The surface this antibody covers is a stretch of beta strands and a short connecting loop, where hydrophobic side chains lie among positively charged ones. It belongs to the flagella basal body P-ring formation protein FlgA of Marinobacterium, and the sequence here may be just one domain of that protein.

Target: MLEASLAVRRGDRVTLEVRKGALLIRTTGTALQDARLNEQVDVENQSSGRQVRGTVTAPGVVTVR

Starting antibody Fv: VH: EVQLQESGPGLVQPSQSLSITCTVSGFSGDFTVIHWVRQSPGKGLEWLGVIDNVDKKKYNAAFISRLSISKDNSKSQVFFKMNSLQTNDTAIYFCVRDNLINFDDLYWGQGTLVTVSA VL: DVLMTQTPLSLPVSLGDQASISCRSSQTLQDDDGDTWLEWYLQKPGQSPKLLIYKATERASGVPDRFSGSGSGTDFTLKISRVEAADLGVYYCFQLLYLPLTFGGGTKLEIK

Modelled complex:
């Protein structure tokens, strides 16, 4: 089996990307679960303290649509 | 309550540089995206640029040759610098905090008037 | 740049009237996901602009339900069902789908 390695681990500091029209805007957050590429993960947004769910789009990167 | 305060020079002579500091206060543990917008009688509201929480920037192409936005997260400050001012750069300059997650969570500063006059 | 055209430039009303403000964009503001990236702001005299409507139709937190946004593509409308004195000021539409982000020229809502 070709196992995809974890792209984020619980507790990792990740880049959180939010698309807002023409802008792709980035902040940092903490991953709340382990996740592989293209899996969903909950992230605590370090700037706001809020949690948001996004998709792992690259190692250490979570994108919120 | 989150507050933004612009601090600028008021009066600037033509060809000089403008520096404005935006200080964000009243909120612990939350820093988000800062836009710069100006308002003038001749051109109304103009979006100038944005800096995000990882220091990525986008500028309005009309200003990109003379505009620089930077920040210091440890001081909760965002800096706006524009070179080569002319009289048509006279405007009220605003910083605007944008919460990425809540689309309706926007805070505008009160604005600072910058007059460019010989 | 996307041109945002507002009409009318000035809209005189009596208190209690319905008001309707139009905004037209030179390009569609709907993205591939079906979201529409148009906002409405109110700037009261001596104040900074304040967000009323986002994504063309969604009221911002604390905005009374007498404000409603509608439209899609390139034609947008802000309606105020019963104008109050607190609603007077200049209304701006704003697009954020294309760089640079651009505002309309404004519509002044004022008493007859």
């Amino acid at each position: 089996m070709l196992e995809a390695s974890l792209a984020v681990r619980r507790g990792d500091r990740v880049t959180l990307e939010v698309r807002k029209g023409a802008l792709l805007i980035r902040t940092t957050g903490t991953a709340l679960q382990d996740a592989r590429l293209n899996e969903q993960v909950d992230v605590e947004n370090q700037s706001s303290g809020r949690q948001v769910r996004g998709t792992v789009t690259a190692p250490g990167v979570v994108t919120v649509r | 309550e989150v507050q933004l305060q612009e601090s600028g020079p008021g009066l600037v002579q033509p060809s000089q540089s403008l520096s404005i500091t935006c200080t964000v206060s009243g909120f612990s543990g939350d820093f988000t995206v800062i836009h710069w917008v100006r308002q003038s009688p001749g051109k109304g509201l103009e979006w100038l640029g944005v800096i995000d929480n990882v220091d990525k920037k986008k500028y309005n192409a009309a200003f990109i040759s003379r505009l620089s936005i930077s920040k210091d997260n440890s001081k909760s400050q965002v800096f706006f610098k524009m070179n080569s001012l002319q009289t048509n750069d006279t405007a009220i300059y605003f910083c605007v905090r944008d919460n990425l997650i809540n689309f309706d969570d926007l805070y505008w500063g009160q604005g600072t008037l910058v007059t460019v006059s010989a | 740049d996307v041109l945002m055209t507002q009409t009318p430039l000035s809209l005189p009303v009596s208190l209690g009237d319905q008001a309707s403000i139009s905004c037209r964009s030179s390009q569609t503001l709907q993205d591939d996901d079906g979201d529409t990236w148009l906002e409405w702001y109110l700037q009261k005299p001596g104040q900074s602009p304040k967000l009323l409507i986002y994504k063309a139709t969604e009221r911002a937190s604390g905005v009374p339900d007498r404000f409603s946004g509608s439209g899609s593509g390139t034609d947008f409308t802000l309606k105020i069902s019963r104008v109050e004195a607190a609603d007077l000021g200049v209304y701006y539409c704003f697009q954020l789908l294309y760089l640079p982000l651009t505002f309309g020229g404004g519509t002044k809502l004022e008493i007859k």

Antibody residues carry H: for the heavy chain or L: for the light chain, and residues without a prefix are the target's. Numbering runs sequentially along each chain and follows no antibody scheme. The structures and all effects on binding come from prediction, so they are plausible estimates and not measurements.

In the starting model, the heavy chain's CDR-H2 loop lies along Ile25, Arg26 and Thr27, while CDR-H3 reaches Val18, Lys20 and Val52. The light chain covers the loop at Gly21 and Ala22 and forms a salt bridge with Arg65. Each design is made from, and compared with, the best one so far, called the template.

Q: What happens with phenylalanine in place of L:Leu99, in CDR-L3?

A: Predicted affinity rises. Leucine rests against Ala22, whereas the larger ring reaches Leu23 as well. The antibody shifts: H:His35 meets Leu23, H:Phe31 meets Val18 and H:Asp30 hydrogen-bonds to Asn45, while H:Asp52 gives up its hold on Arg26, salt bridge included. Covering more hydrophobic surface seems to outweigh that loss. This design becomes the template.

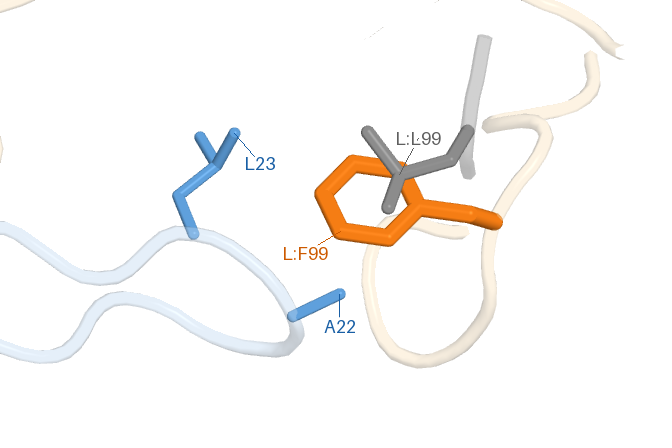
Phenylalanine (orange) in place of L:Leu99 (gray), with the target's Ala22 and Leu23 in blue. These views use one predicted model apiece and draw its polar contacts as dashes; the text counts only contacts that most of the models share.

Q: How about threonine in place of H:Asn53, in CDR-H2?

A: The design ranks about the same, so the template stays. Since the shift, asparagine only grazes Ile25, and threonine does likewise. Exchanging small polar residues at the rim apparently matters little.

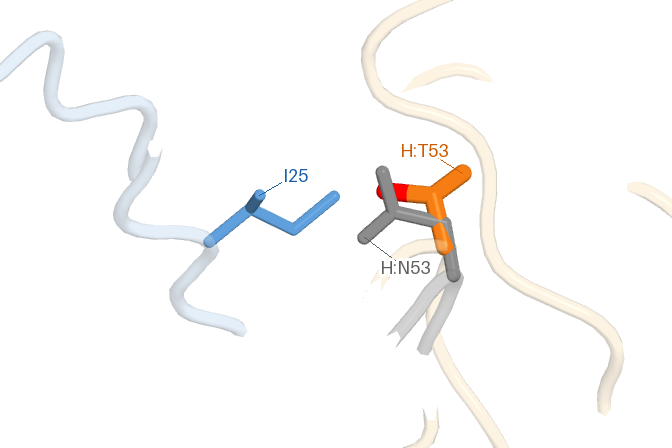
Threonine in place of H:Asn53, shown with Ile25.

Q: What comes of glycine in place of H:Asp52, in CDR-H2, with glutamate in place of L:Leu97, in CDR-L3?

A: The calculation has no clear preference, and neither mutation is kept. Glycine loses the aspartate's contact with Ile25, and glutamate only brushes Gly21 and Ala22, where leucine lies against Gly21. Neither original contact appears essential.

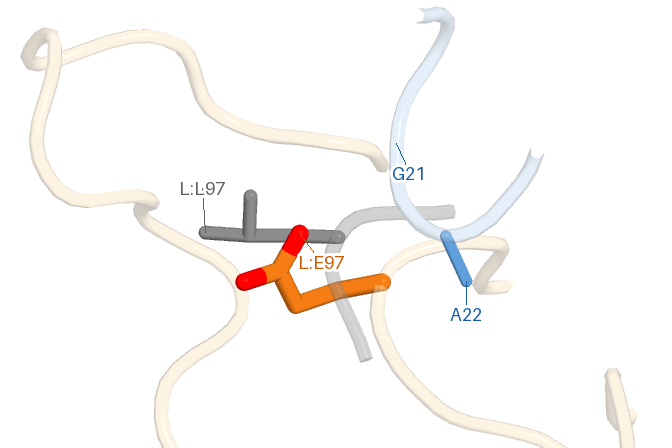
Glutamate in place of L:Leu97, shown with Gly21 and Ala22.

Q: And phenylalanine in place of H:Ile34, in CDR-H1, with asparagine in place of L:Leu96, in CDR-L3?

A: Predicted affinity holds level, and the template stands. Neither residue at H:34 has a lasting target contact. Asparagine loses the leucine's packing against Lys20 but keeps the main-chain hydrogen bond with Ala22, which needs no particular side chain. Elsewhere, H:Asn99 gains a backbone hydrogen bond to Lys20 and H:Leu100 reaches Leu24, perhaps compensating.

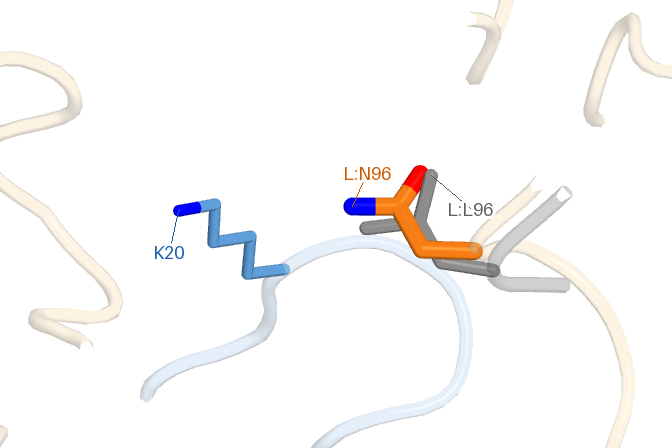
Asparagine in place of L:Leu96, shown with Lys20.

Q: How does a design fare with tyrosine in place of both H:Asp98 and L:Asp31, isoleucine in place of L:Asp35, and glutamine in place of L:Leu96?

A: It is a poorer predicted binder and is set aside. In CDR-H3, H:Asp98 forms a salt bridge with Lys20; tyrosine can lie against the lysine but cannot balance its charge. Glutamine also loses packing on Lys20, and H:His35 leaves Leu23. In CDR-L1, L:Tyr31 gains contact with Arg19, while L:Ile35 loses a faint touch on Arg65. The missing salt bridge is a likely cause, though these mutations cannot be separated.

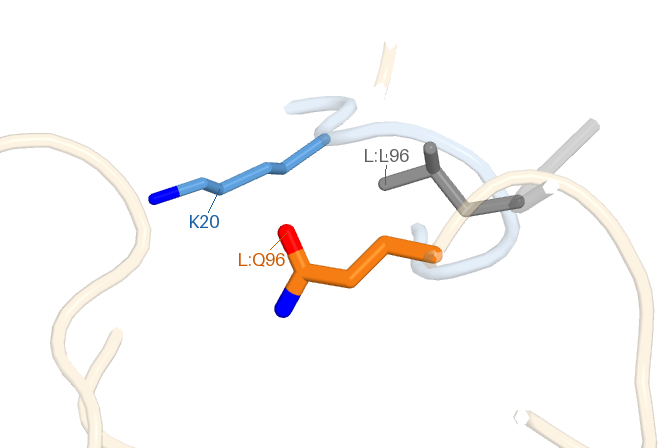
Glutamine in place of L:Leu96, shown with Lys20.

Q: Across the heavy-chain loops, what follows from leucine in place of H:Val33, phenylalanine in place of H:Asn53, tyrosine in place of H:Asp98 and tryptophan in place of H:Leu100?

A: Predicted affinity falls sharply, and the template is retained. H:Leu100 fits among Val18, Lys20, Leu23 and Ile25. Tryptophan keeps Val18 and Ile25 but otherwise turns to Leu16, Thr27 and Val52, and the antibody moves. H:Leu33 adds Leu23 to its Ile25 contact, and H:Phe53 merely skims Arg26. With H:Tyr98 now against Leu23, the Lys20 salt bridge is gone, as is the hydrogen bond from H:Asp30 to Ser48. The added bulk plausibly displaces interactions that new hydrophobic contacts cannot repay.

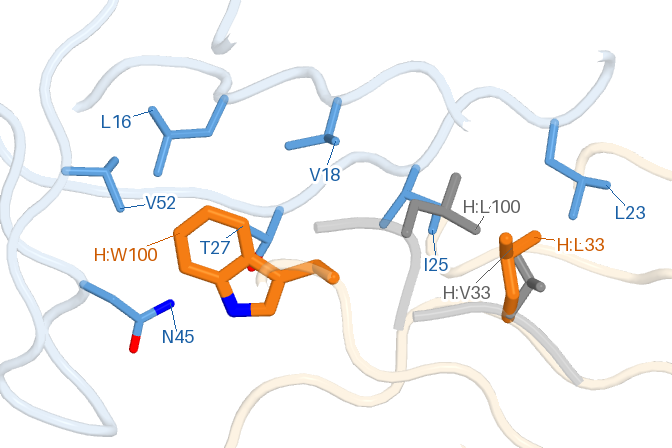
Tryptophan in place of H:Leu100 and leucine in place of H:Val33, with the old binder laid onto the new pose, shown with Leu16, Val18, Leu23, Ile25, Thr27 and Val52.

Q: What about arginine in place of H:Val50, tyrosine in place of H:Asp98, glycine in place of L:Asp35 and aspartate in place of L:Leu101?

A: This design is strongly disfavored by the calculation and is dropped. It cannot be placed reliably on the target, so its contacts are unknown. In the template, H:Val50 of CDR-H2 sits against Leu23, L:Leu101 of CDR-L3 lightly touches Ala22 and Leu23, and L:Asp35 grazes Arg65. Putting charges beside a hydrophobic patch while removing the partner of Lys20 could account for the result.

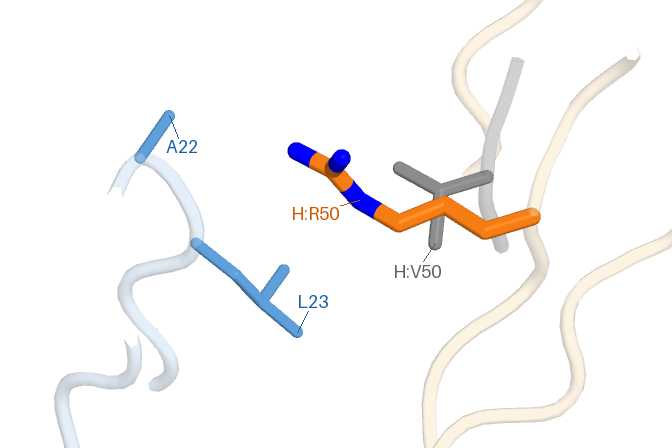
Arginine in place of H:Val50, shown with Ala22 and Leu23.

Q: What is the effect of glutamine in place of H:Phe103, in CDR-H3?

A: The ranking hardly moves, and the mutation is not kept. The ring lies against Lys20, which glutamine scarcely reaches. An aromatic side chain therefore seems dispensable here.

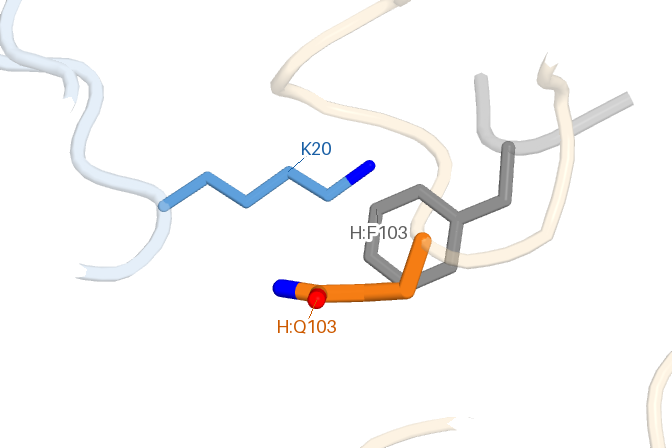
Glutamine in place of H:Phe103, shown with Lys20.

Q: Where does a design land with serine in place of H:Thr32, arginine in place of H:Asn53, tyrosine in place of H:Asp98 and isoleucine in place of L:Asp31?

A: It ranks lower, leaving the template as it is. Serine, in CDR-H1, keeps a marginal contact with Ile25, arginine loses one, and L:31 stays clear of the target. H:Leu100 gains Leu24, but H:Asp30 loses its hydrogen bond to Asn45, and tyrosine again trades the Lys20 salt bridge for packing. All four designs with H:Tyr98 are disfavored, which implicates that mutation without isolating it.

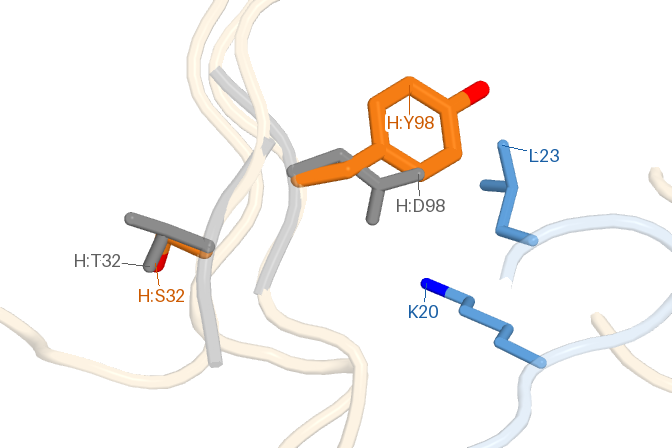
Tyrosine in place of H:Asp98 and serine in place of H:Thr32, shown with Lys20 and Leu23.

Q: Within CDR-L3, what happens with serine in place of L:Tyr98 and tryptophan in place of L:Phe99?

A: The result is a comparable predicted binder, and the template remains. Serine brushes Ala22 just as tyrosine does. Tryptophan covers Ala22 and Leu23 like phenylalanine, while L:Leu97 slips off Gly21. Either aromatic ring seems to serve at L:99.

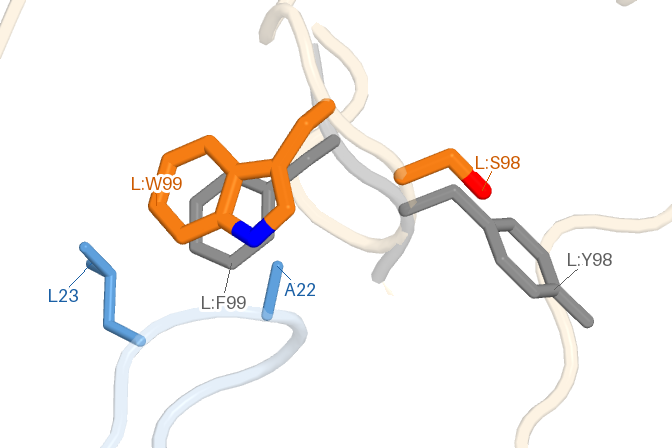
Tryptophan in place of L:Phe99 and serine in place of L:Tyr98, shown with Ala22 and Leu23.

Q: What of alanine in place of H:Val50, isoleucine in place of H:Asn99, aspartate in place of L:Leu96 and leucine in place of L:Phe99?

A: Predicted affinity is little changed, and nothing carries forward. H:Ala50 and L:Leu99 both lose Leu23, H:Ile99 loses a slight touch on Lys20, and H:Val33 leaves Ile25. L:Asp96 keeps the backbone bond to Ala22 but not the packing on Lys20, against which H:Asp98 now presses. Given the earlier gain from L:Phe99, the contacts do not explain why these losses cost so little.

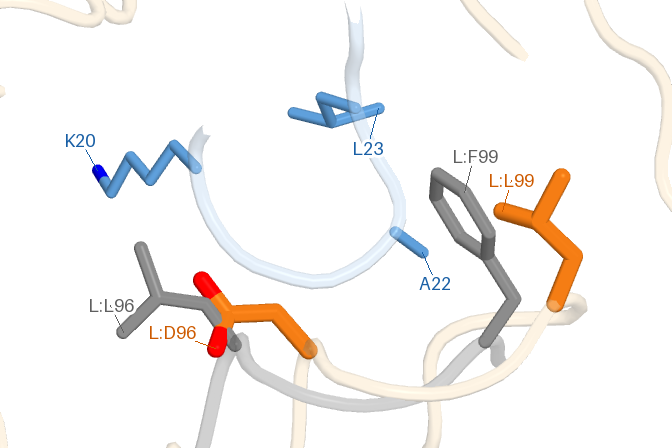
Aspartate in place of L:Leu96 and leucine in place of L:Phe99, shown with Lys20, Ala22 and Leu23.

Q: How does valine in place of L:Leu96 do on its own?

A: It ranks alongside the template, which stays. The shorter side chain stops packing against Lys20, while the backbone bond to Ala22 persists. Lys20 gains packing from H:Asp98 and a salt bridge with L:Glu39, which may offset the loss.

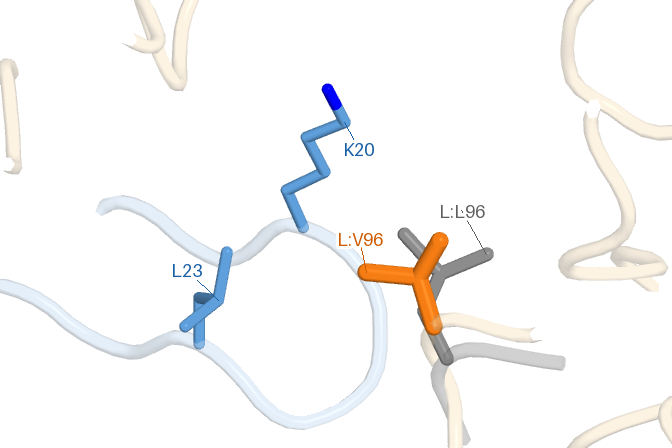
Valine in place of L:Leu96, shown with Lys20 and Leu23.

Q: What results from tyrosine in place of H:Phe31, in CDR-H1, with leucine in place of H:Asp52?

A: The modelled interface improves, and both mutations enter the template. Phenylalanine contacts Leu16, Val18, Ile25, Asn45 and Val52. Tyrosine packs more narrowly, on Val18, but hydrogen-bonds to Asn45 as H:Asp30 stops doing so. Leucine only skims Leu23, Leu24 and Ile25, yet it removes a charge that sits against Ile25. The tyrosine's hydroxyl, the better hydrophobic match or both could be responsible.

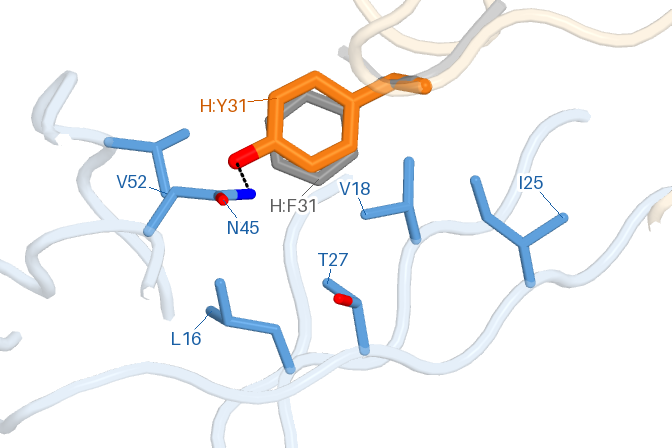
Tyrosine in place of H:Phe31, shown with Leu16, Val18, Ile25, Asn45 and Val52.

Q: And phenylalanine in place of H:Ile34, threonine in place of H:Asn53, aspartate in place of H:Asn99 and leucine in place of H:Phe103?

A: The combination is favored by the calculation and becomes the template. H:34 and H:53 have no stable target contact before or after. In CDR-H3, H:Asp99 makes a backbone hydrogen bond to Lys20, which asparagine only grazes, and H:Leu103 adds such a bond while still packing on the lysine. H:Leu52 also settles against Leu23. A closer, more acidic fit around Lys20 is a reasonable explanation, although no single mutation can be credited.

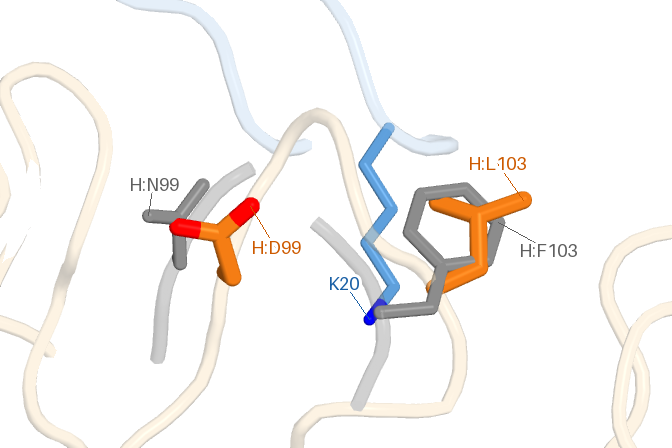
Leucine in place of H:Phe103 and aspartate in place of H:Asn99, shown with Lys20.

Q: What comes of methionine in place of H:Asp30, asparagine in place of H:Thr53, arginine in place of H:Leu103 and phenylalanine in place of L:Leu97?

A: The modelled interface deteriorates greatly, so the template holds. In CDR-H1, H:Asp30 hydrogen-bonds to Ser48 and forms a salt bridge with Arg50; methionine does neither. Arginine still lies against Lys20, but brings a like charge close and loses the backbone bond. H:Asn53 and L:Phe97 make only glancing contacts. The bonds from H:Asp99 to Lys20 and H:Tyr31 to Asn45 also vanish, and H:Val50 leaves Leu23. Poorer charge matching at both basic sites probably contributes.

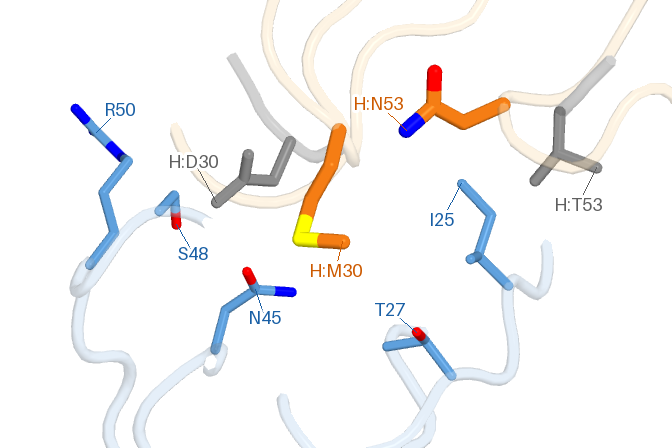
Methionine in place of H:Asp30 and asparagine in place of H:Thr53, shown with Ile25, Thr27, Asn45, Ser48 and Arg50.

Q: How about serine in place of L:Asp32, aspartate in place of L:Glu58, valine in place of L:Ala60 and glutamine in place of L:Leu97?

A: Predicted affinity stays much the same, and the mutations are not adopted. The first three, in CDR-L1 and CDR-L2, have no steady hold on the target in either form. Glutamine loosens the contact with Gly21, and H:Leu103 loses its backbone bond to Lys20, apparently at little cost.

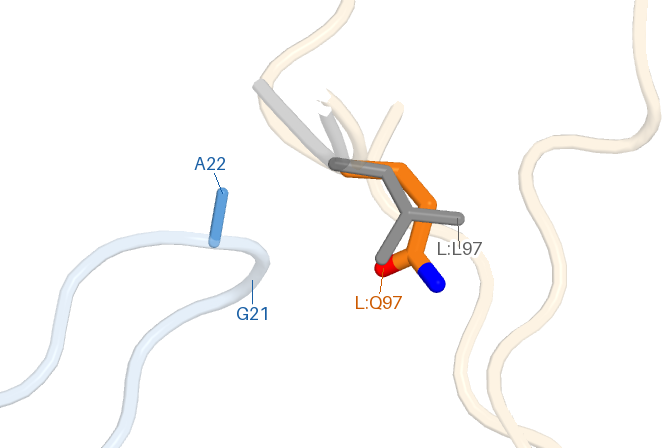
Glutamine in place of L:Leu97, shown with Gly21 and Ala22.

The best design overall carries H:Tyr31, H:Phe34, H:Leu52, H:Thr53, H:Asp99, H:Leu103 and L:Phe99. It is a far better predicted binder than the starting antibody, and its interface is modelled with confidence.

Its sequence: VH: EVQLQESGPGLVQPSQSLSITCTVSGFSGDYTVFHWVRQSPGKGLEWLGVILTVDKKKYNAAFISRLSISKDNSKSQVFFKMNSLQTNDTAIYFCVRDDLINLDDLYWGQGTLVTVSA VL: DVLMTQTPLSLPVSLGDQASISCRSSQTLQDDDGDTWLEWYLQKPGQSPKLLIYKATERASGVPDRFSGSGSGTDFTLKISRVEAADLGVYYCFQLLYFPLTFGGGTKLEIK

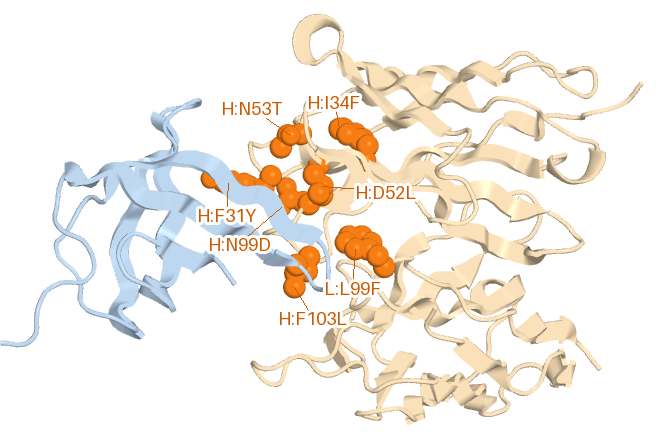
The whole final complex, with the target pale blue, the binder pale orange and the side chains that differ from the start as orange spheres.

The predictions favor a binder that surrounds Lys20 with acidic and hydrogen-bonding groups: aspartate at H:98 for the salt bridge, backbone bonds from H:99 and H:103, and packing from L:Trp37. Other acidic residues meet the outlying arginines, H:Asp30 at Arg50 and L:Asp33 at Arg65, although L:Asp33 and L:Trp37 are never varied.

Over Val18, Leu23 and Ile25, the predictions favor moderately sized hydrophobic side chains, with H:Leu100 at the center and H:Val33, H:Val50, H:Leu52 and H:Ile101 around it. An aromatic ring suits L:99, over Ala22 and Leu23, and tyrosine suits H:31, where it combines packing with a hydrogen bond to Asn45. L:96, which holds Ala22 through its backbone, tolerates several side chains, as does L:97.

The changes to avoid, each seen only alongside other mutations, are losing the aspartate at H:98 or H:30, placing a positive charge beside Lys20, putting charges at H:50 and L:101 next to Leu23, and crowding the center of the interface with bulky rings.